Biochemist: The target is BarA, a bacterial signal transduction histidine kinase, possibly just one domain of it: MSDLTSAKPRLLVVEDDYENQKFLQIFLRRKFDLEICDSAETFYEKLNKSKFDIILMDISLRGKKDGLQLTREIRQTGEYKDLPVVGLSAHAFQKDKDNAYNAGVDVFLTKPVQNDVLMNTLVKTLEEKSGIQA

The starting binder is a nanobody, numbered sequentially rather than by an antibody scheme: QVQLVESGGGLVQPRGSLRLSCAASGFTIRDADVSWYRQAPGKEREMVSTIIDDGSYTNYSDSVKGRFTISRDNAKNTVYLHMNSLKPEDTAVYYCNANSDDLSPWGQGTQVTVSS

Modelled complex:
């Protein structure tokens, strides 16, 4: 595609492990223009400064607020209420899935997730929720 | 037809070495990031190593760092996993996966067995 149509969708990754951040940034670069944050404060800093097309949310984010709480909060904010969210969790019980969907997560993935599944899920969710092709 | 084929597996003694190959056909490996995964019986498939398209970044799981080396030979359309200092816990089926802009094929796997 030409330079006029080469802009990648904007992905905000919420992840507090440095090695995971580095891997995600490199791996997902093929389809997404990424920014990464590691806390509730930096999450809102990024959202306030830039527009994003999709979020990859580590549900087990440490600190004052976890990824479900952040998701609930943006779902109550008119500007972000429809922003697609893909959640990652180490917890695979049905209750964990139900809690994620009730918080407003669009797609729930359990760790470990294969690289192609992660990429395909992000691309599909973006297309289905926003009509954006990656 | 787009295809990946792994080879080079086999039975090896502890502390031995193997070189696995992941050969691509129907597309050029030059355009893809390639990952090796492995799956032991009763275990989840786990990532072993990744090399990106230009080779400037490689990643290794903690369990194989210092023992395994991933490399690519674009002229042969192949990615390698050089496995040294093999341990019984390295016993698994090893799979390669390529990720390009349009394609994400998997190979069928090659068995590596390290005798105990």
């Amino acid at each position: 595609m030409s330079d006029l149509t080469s802009a990648k969708p904007r992905l905000l990754v919420v992840e507090d492990d440095y090695e995971n951040q580095k891997f995600l940034q490199i791996f997902l670069r093929r389809k997404f223009d990424l920014e990464i944050c590691d806390s509730a404060e930096t999450f809102y800093e990024k959202l306030n400064k830039s527009k994003f097309d999709i979020i990859l949310m580590d549900i087990s984010l440490r600190g004052k607020k976890d990824g479900l709480q952040l998701t609930r909060e943006i779902r109550q904010t008119g500007e972000y209420k429809d922003l697609p969210v893909v959640g990652l969790s180490a917890h695979a019980f049905q209750k964990d899935k139900d809690n994620a969907y009730n918080a407003g997560v669009d797609v729930f993935l359990t760790k470990p997730v294969q690289n192609d599944v992660l990429m395909n899920t992000l691309v599909k969710t973006l297309e289905e929720k926003s009509g954006i092709q990656a | 037809q787009v295809q990946l084929v792994e080879s080079g597996g086999g039975l090896v003694q502890p502390r031995g070495s193997l070189r696995l190959s992941c050969a691509a056909s129907g597309f050029t490996i030059r355009d893809a990031d390639v990952s090796w995964y492995r799956q032991a019986p009763g275990k989840e498939r786990e990532m072993v190593s990744t090399i990106i398209d230009d080779g400037s970044y490689t990643n290794y799981s903690d369990s194989v760092k210092g023992r395994f080396t991933i490399s690519r030979d674009n002229a042969k359309n192949t990615v390698y996993l050089h496995m040294n200092s093999l341990k019984p816990e390295d016993t698994a089926v090893y799979y390669c996966n390529a990720n390009s802009d349009d394609l994400s094929p998997w190979g069928q796997g090659t068995q590596v067995t390290v005798s105990s």

Where does it sit?

Structural biologist: On a mostly helical site, with a hydrophobic patch at target Phe23, Ile26 and Phe27, a basic stretch at Arg29, Arg30 and Lys31, and a polar stretch at Gln114, Asn115 and Asp116. All structures and binding outcomes here are computer predictions, not measurements.

Biochemist: What does p.Ala32Trp do in the binder's CDR1?

Structural biologist: Ala32 only grazes target Arg30. The replacement is predicted to destabilize the complex severely, and no reliable pose emerges. There is probably too little room for an indole ring.

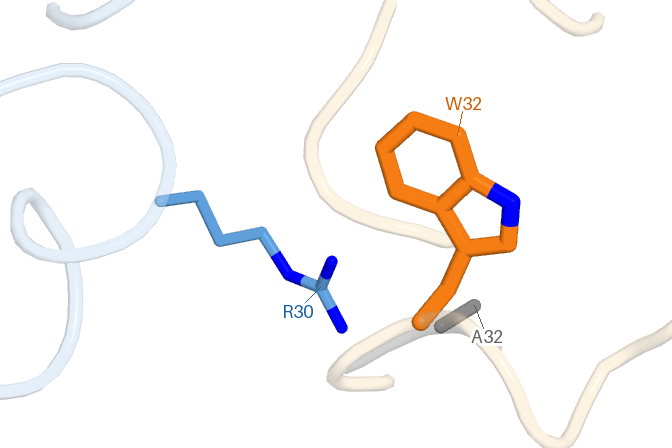
Binder p.Ala32Trp overlaid on the earlier pose near target Arg30, with the old side chain gray, the new one orange and target residues blue. These views use one predicted model apiece and draw its polar contacts as dashes; only those that persist from model to model count as bonds in the text.

Biochemist: And p.Ser100Met/p.Asp101Glu, in CDR3?

Structural biologist: Ser100 brushes target Arg30, while Asp101 forms a salt bridge with it and a backbone hydrogen bond to target Lys31. Computed binding goes down, and the binder's placement becomes uncertain. Glutamate's extra length may misplace the charge, or methionine may crowd the loop.

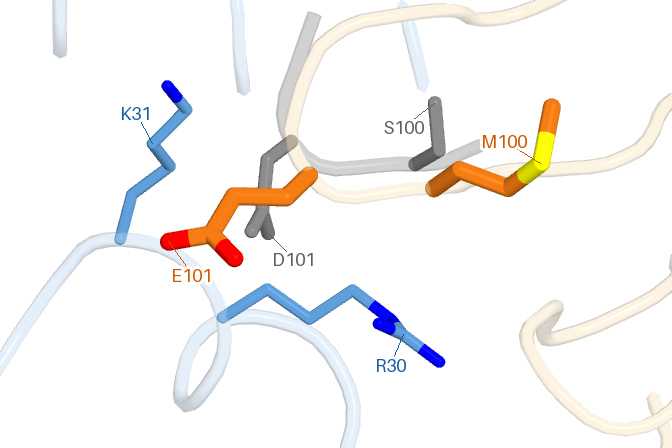
Binder p.Ser100Met/p.Asp101Glu with target Arg30 and Lys31.

Biochemist: How about p.Asn59Lys/p.Asn99Met?

Structural biologist: Asn59 in CDR2 hardly reaches target Phe23, and Asn99 in CDR3 rests against target Phe27. This pair is predicted to boost binding, so it becomes the incumbent, the design on which further variants are built and against which they are judged. Lys59 now lies against Phe23. Met99 keeps the Phe27 contact, reaches target Asp116 and Met119, and makes a backbone hydrogen bond to target Arg30. Longer side chains plausibly cover more nonpolar surface, though neither replacement can be credited alone.

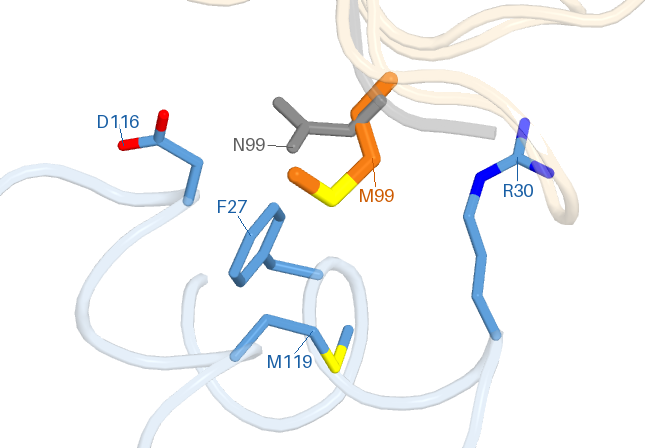
Binder p.Asn99Met with target Phe27, Arg30, Asp116 and Met119.

Biochemist: What happens with p.Ile52Tyr/p.Tyr57Ile in CDR2?

Structural biologist: Both original residues contact target Ile26, and Tyr57 also meets target Phe23. Swapping them is predicted to diminish binding greatly, leaving no dependable pose. The composition is unchanged, so the patch seems sensitive to where the ring and the branched chain sit.

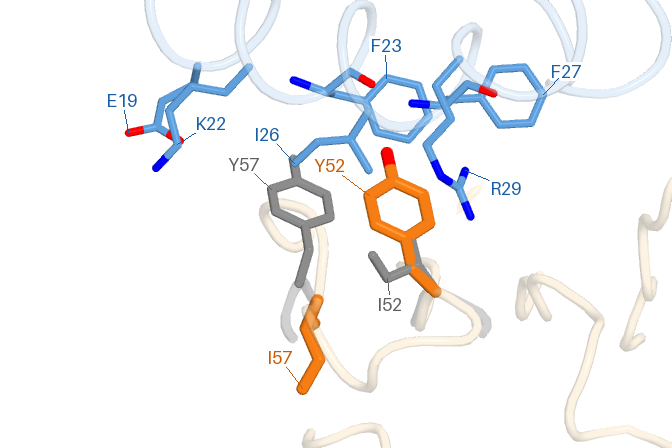
Binder p.Ile52Tyr/p.Tyr57Ile overlaid on the earlier pose, with target residues including Lys22, Phe23, Ile26 and Phe27.

Biochemist: And p.Ser35Tyr, in CDR1?

Structural biologist: Ser35 hydrogen-bonds to target Asn115. Computed binding is essentially unchanged, and the incumbent keeps serine. Tyr35 trades that bond for contact with target Phe27. Elsewhere, binder Met99 gains packing against target Arg30 but loses Asp116, and binder Asp101 gains a salt bridge to target Lys8. Binder Tyr37 loses its contact with target Gln114 and its hydrogen bond to the Asn115 backbone. The gains and losses appear to cancel.

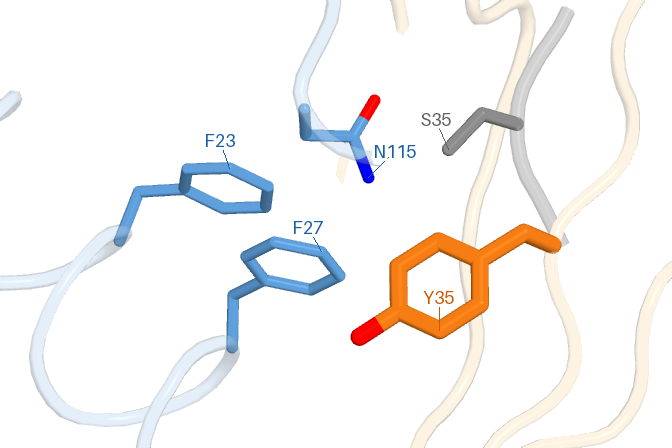
Binder p.Ser35Tyr with target Phe23, Phe27 and Asn115.

Biochemist: What about p.Thr50Lys, in CDR2?

Structural biologist: Thr50 makes only glancing contact with target Asn115. With lysine, computed binding goes down sharply. The binder adopts a different pose, in which Lys50 forms a salt bridge with target Glu41. A long, charged side chain probably fits the original interface poorly, and the new ion pair seems not to compensate.

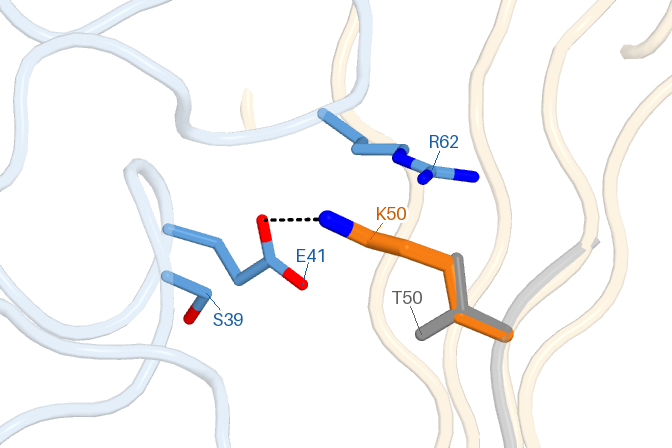
Binder p.Thr50Lys with target Ser39, Glu41 and Arg62, the old binder overlaid on the new pose.

Biochemist: How does p.Met99Arg fare?

Structural biologist: Met99 nestles among target Phe27, Asp116 and Met119, with a backbone hydrogen bond to Arg30. Arginine is predicted to destabilize the complex greatly, and the binder cannot be placed reliably. Despite the nearby aspartate, this partly hydrophobic spot beside the basic stretch probably disfavors a positive charge.

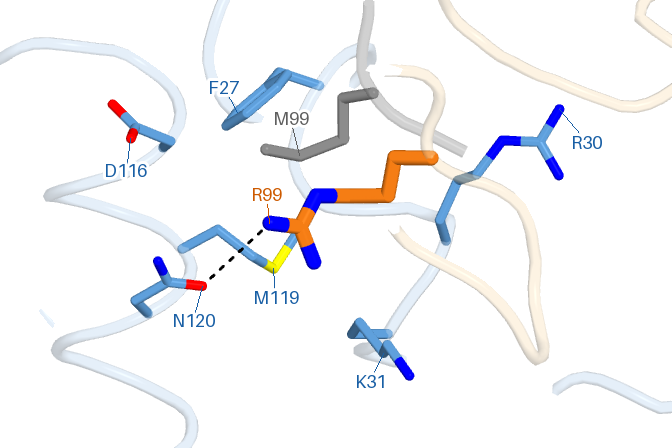
Binder p.Met99Arg with target residues including Phe27, Arg30, Asp116 and Met119.

Biochemist: And p.Asp33Glu/p.Lys59Phe?

Structural biologist: Asp33 in CDR1 forms salt bridges with target Arg29 and Arg30, while Lys59 leans on target Phe23. Computed binding falls far below the incumbent's, with no trustworthy pose. The bridges may need aspartate's shorter reach, but the rigid phenylalanine could equally be responsible.

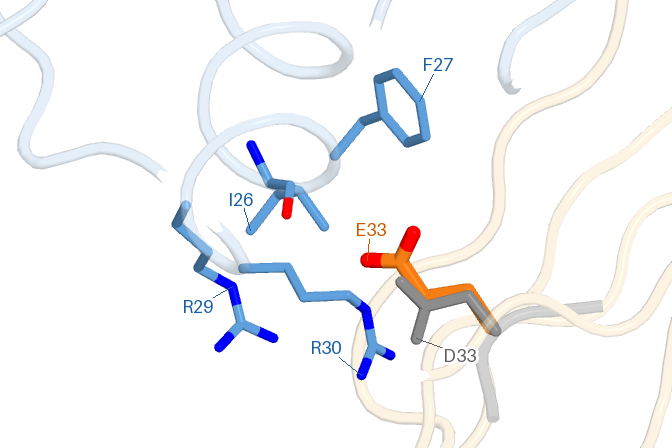
Binder p.Asp33Glu with target Ile26, Phe27, Arg29 and Arg30.

Biochemist: What of p.Asp33Ser/p.Ser104Gly?

Structural biologist: Asp33 pairs with those same arginines, and Ser104 in CDR3 skims target Asp116. Together the replacements are predicted to diminish binding severely, and the pose is unresolved. Losing the carboxylate is a likely cause, although glycine might also loosen CDR3.

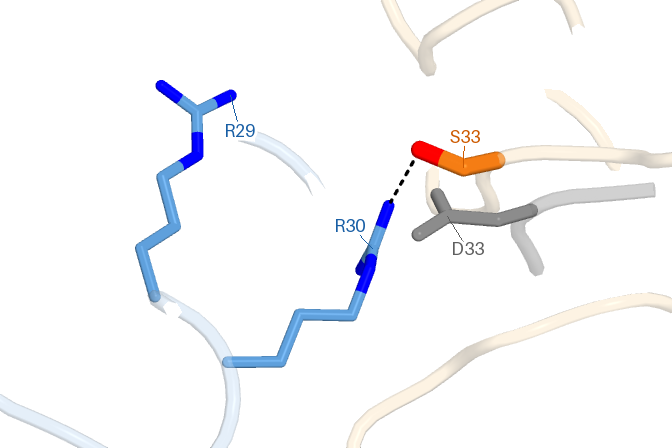
Binder p.Asp33Ser with target Arg29 and Arg30.

Biochemist: What does p.Thr50Arg give?

Structural biologist: Thr50 sits just within reach of target Asn115. Arginine is predicted to destabilize the complex markedly, and no clear arrangement emerges. Taken with the lysine result, this suggests that even a position making little contact can be intolerant of a long cation.

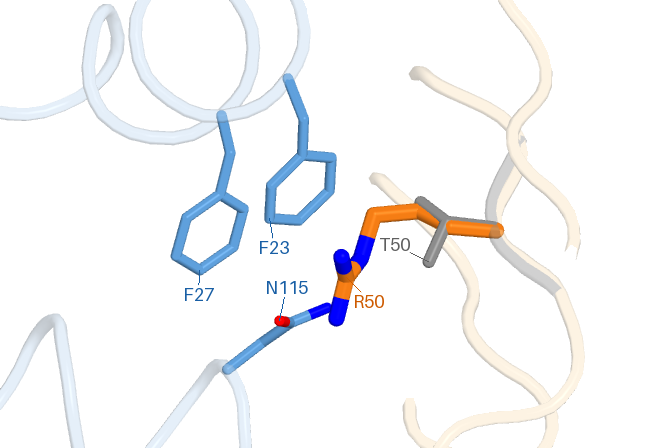
Binder p.Thr50Arg overlaid on the earlier pose, with target Phe23, Phe27 and Asn115.

Biochemist: And p.Asp101Arg?

Structural biologist: Asp101 has its salt bridge to target Arg30 and backbone hydrogen bond to Lys31. Reversing the charge is predicted to diminish binding. Arg101 keeps the backbone bond but loses the bridge, which suggests that the negative charge itself contributes beside this basic stretch.

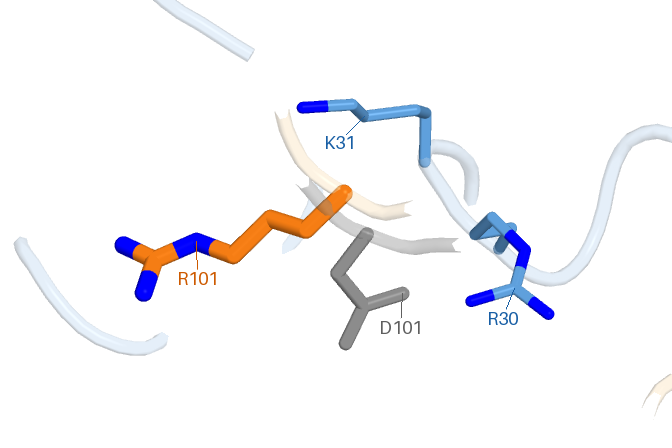
Binder p.Asp101Arg with target Arg30 and Lys31.

Biochemist: How about p.Tyr57Val?

Structural biologist: Tyr57 lies across target Phe23 and Ile26. Computed binding goes down steeply. Val57 retains only Ile26, and the binder's framework Trp106 loses contact with target Gln114, although binder Lys59 gains a hydrogen bond to target Asn20. Valine is apparently too small to cover the surface that the ring spans.

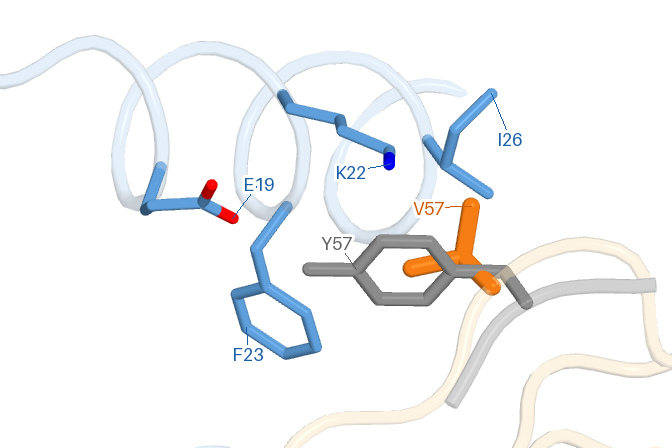
Binder p.Tyr57Val with target Glu19, Lys22, Phe23 and Ile26.

Biochemist: What happens with p.Ser35Asp?

Structural biologist: Ser35 has its hydrogen bond to target Asn115. Aspartate is predicted to stabilize the complex, and this variant becomes the incumbent. Asp35 preserves the bond and also fits snugly against Asn115. A carboxylate reaches farther than a serine hydroxyl and may be a better acceptor for the amide.

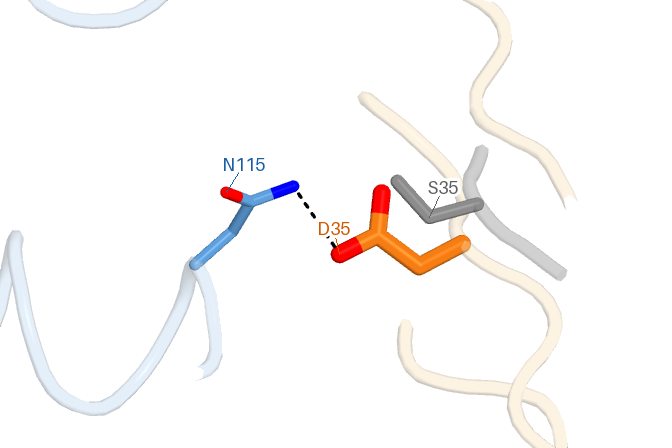
Binder p.Ser35Asp with target Asn115.

Biochemist: And p.Thr50Leu/p.Ser104Asn?

Structural biologist: In the incumbent, Thr50 grazes target Phe23 and Asn115, and Ser104 just reaches target Asn120. Computed binding goes up, so both replacements carry forward. Leu50 lightly contacts target Phe23, Phe27 and Asn115, while Asn104 hydrogen-bonds to target Asp116. The gain could come from that bond, from a nonpolar side chain near the aromatic rings, or from both.

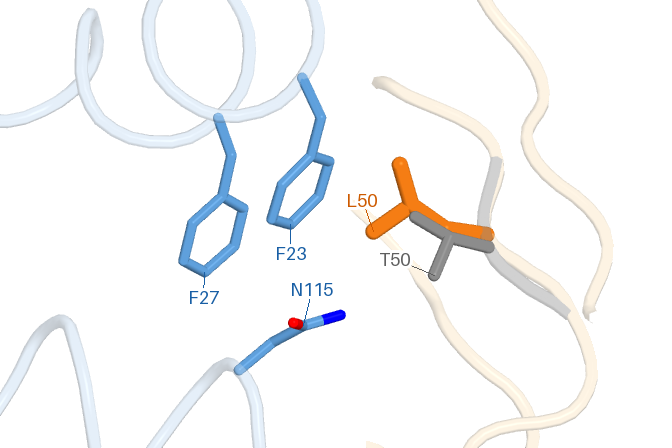
Binder p.Thr50Leu with target Phe23, Phe27 and Asn115.

Biochemist: How does p.Asp35Val fare?

Structural biologist: Asp35 hydrogen-bonds to target Asn115. Valine is predicted to diminish binding greatly. Val35 merely brushes target Phe27, and target Asp116 loses its contact with binder Met99 and its hydrogen bonds to binder Asn104 and Trp106. Valine seems to offer neither the polar bond of serine or aspartate nor the compensating packing of tyrosine.

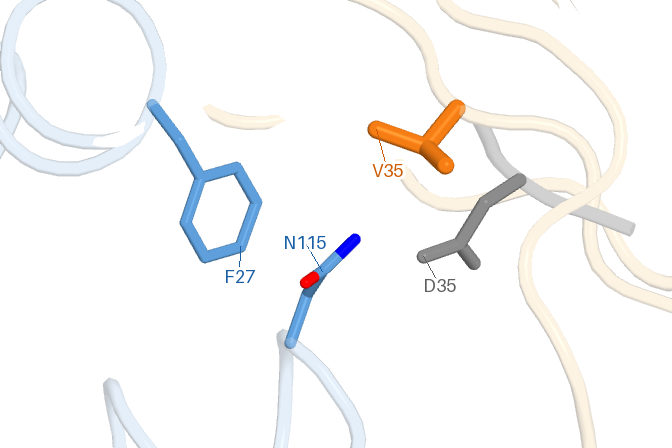
Binder p.Asp35Val with target Phe27 and Asn115.

Biochemist: What about p.Ala32Ile/p.Asp101Asn?

Structural biologist: Ala32 scarcely meets target Arg30, while Asp101 bridges to it and makes the backbone bond to target Lys31. The pair is predicted to destabilize the complex severely, with no credible pose to inspect. Added bulk at 32 and lost charge at 101 both echo earlier losses, but their effects cannot be separated here.

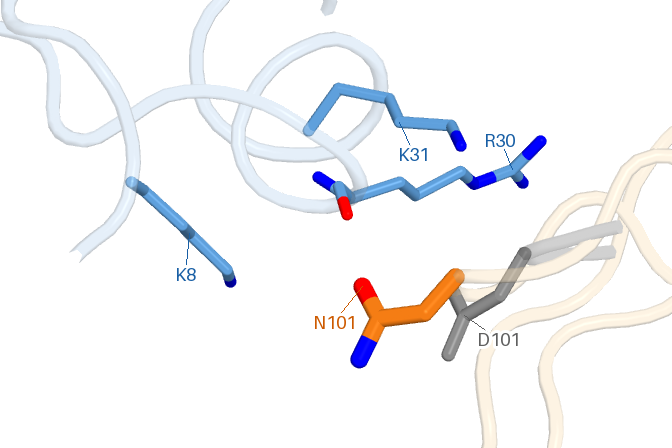
Binder p.Asp101Asn with target Lys8, Arg30 and Lys31.

Biochemist: Which design comes out best overall?

Structural biologist: The incumbent carrying p.Ser35Asp/p.Thr50Leu/p.Asn59Lys/p.Asn99Met/p.Ser104Asn. Its computed binding is far above that of the starting nanobody, and its interface is predicted with confidence. Its sequence is: QVQLVESGGGLVQPRGSLRLSCAASGFTIRDADVDWYRQAPGKEREMVSLIIDDGSYTKYSDSVKGRFTISRDNAKNTVYLHMNSLKPEDTAVYYCNAMSDDLNPWGQGTQVTVSS

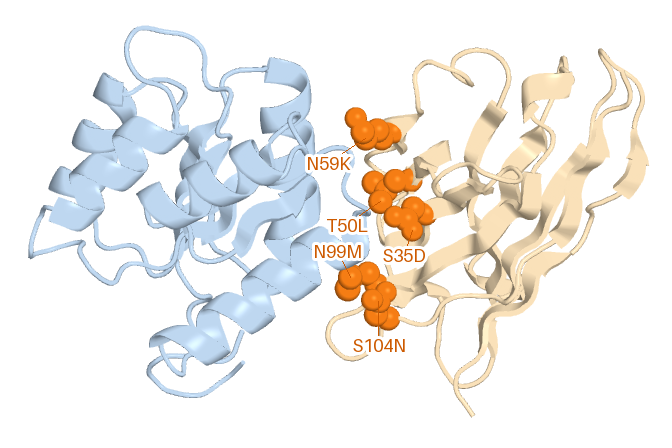
The whole final complex, with the target pale blue, the binder pale orange and side chains that differ from the start as orange spheres.

Biochemist: So what does this target want from a binder?

Structural biologist: At the basic stretch, the predictions favor aspartates. Binder Asp33 and Asp53 pair with target Arg29 and Arg30, and binder Asp101 with Arg30, which also has a backbone hydrogen bond with binder Asp31. Of these, only position 101 is probed in isolation.

Over target Lys22, Phe23 and Ile26, they favor broad nonpolar contact from the binder's aromatic Tyr57, supported by Ile52 and the long chain of Lys59. A flexible, uncharged Met99 reaches target Asp116 and Met119.

At the polar stretch, they favor hydrogen-bonding partners: binder Asp35 and Tyr37 for target Asn115, and binder Asn104 and Trp106 for target Asp116. Asp35 is the only predicted gain traced to a single replacement, since Leu50, Lys59, Met99 and Asn104 arrive in pairs.

On the binder, the predictions argue against long, positive side chains at 50, 99 and 101, bulk at 32, and valine at 35 or 57. They also suggest caution about lengthening the bridging aspartates to glutamate, though that evidence comes only from paired replacements.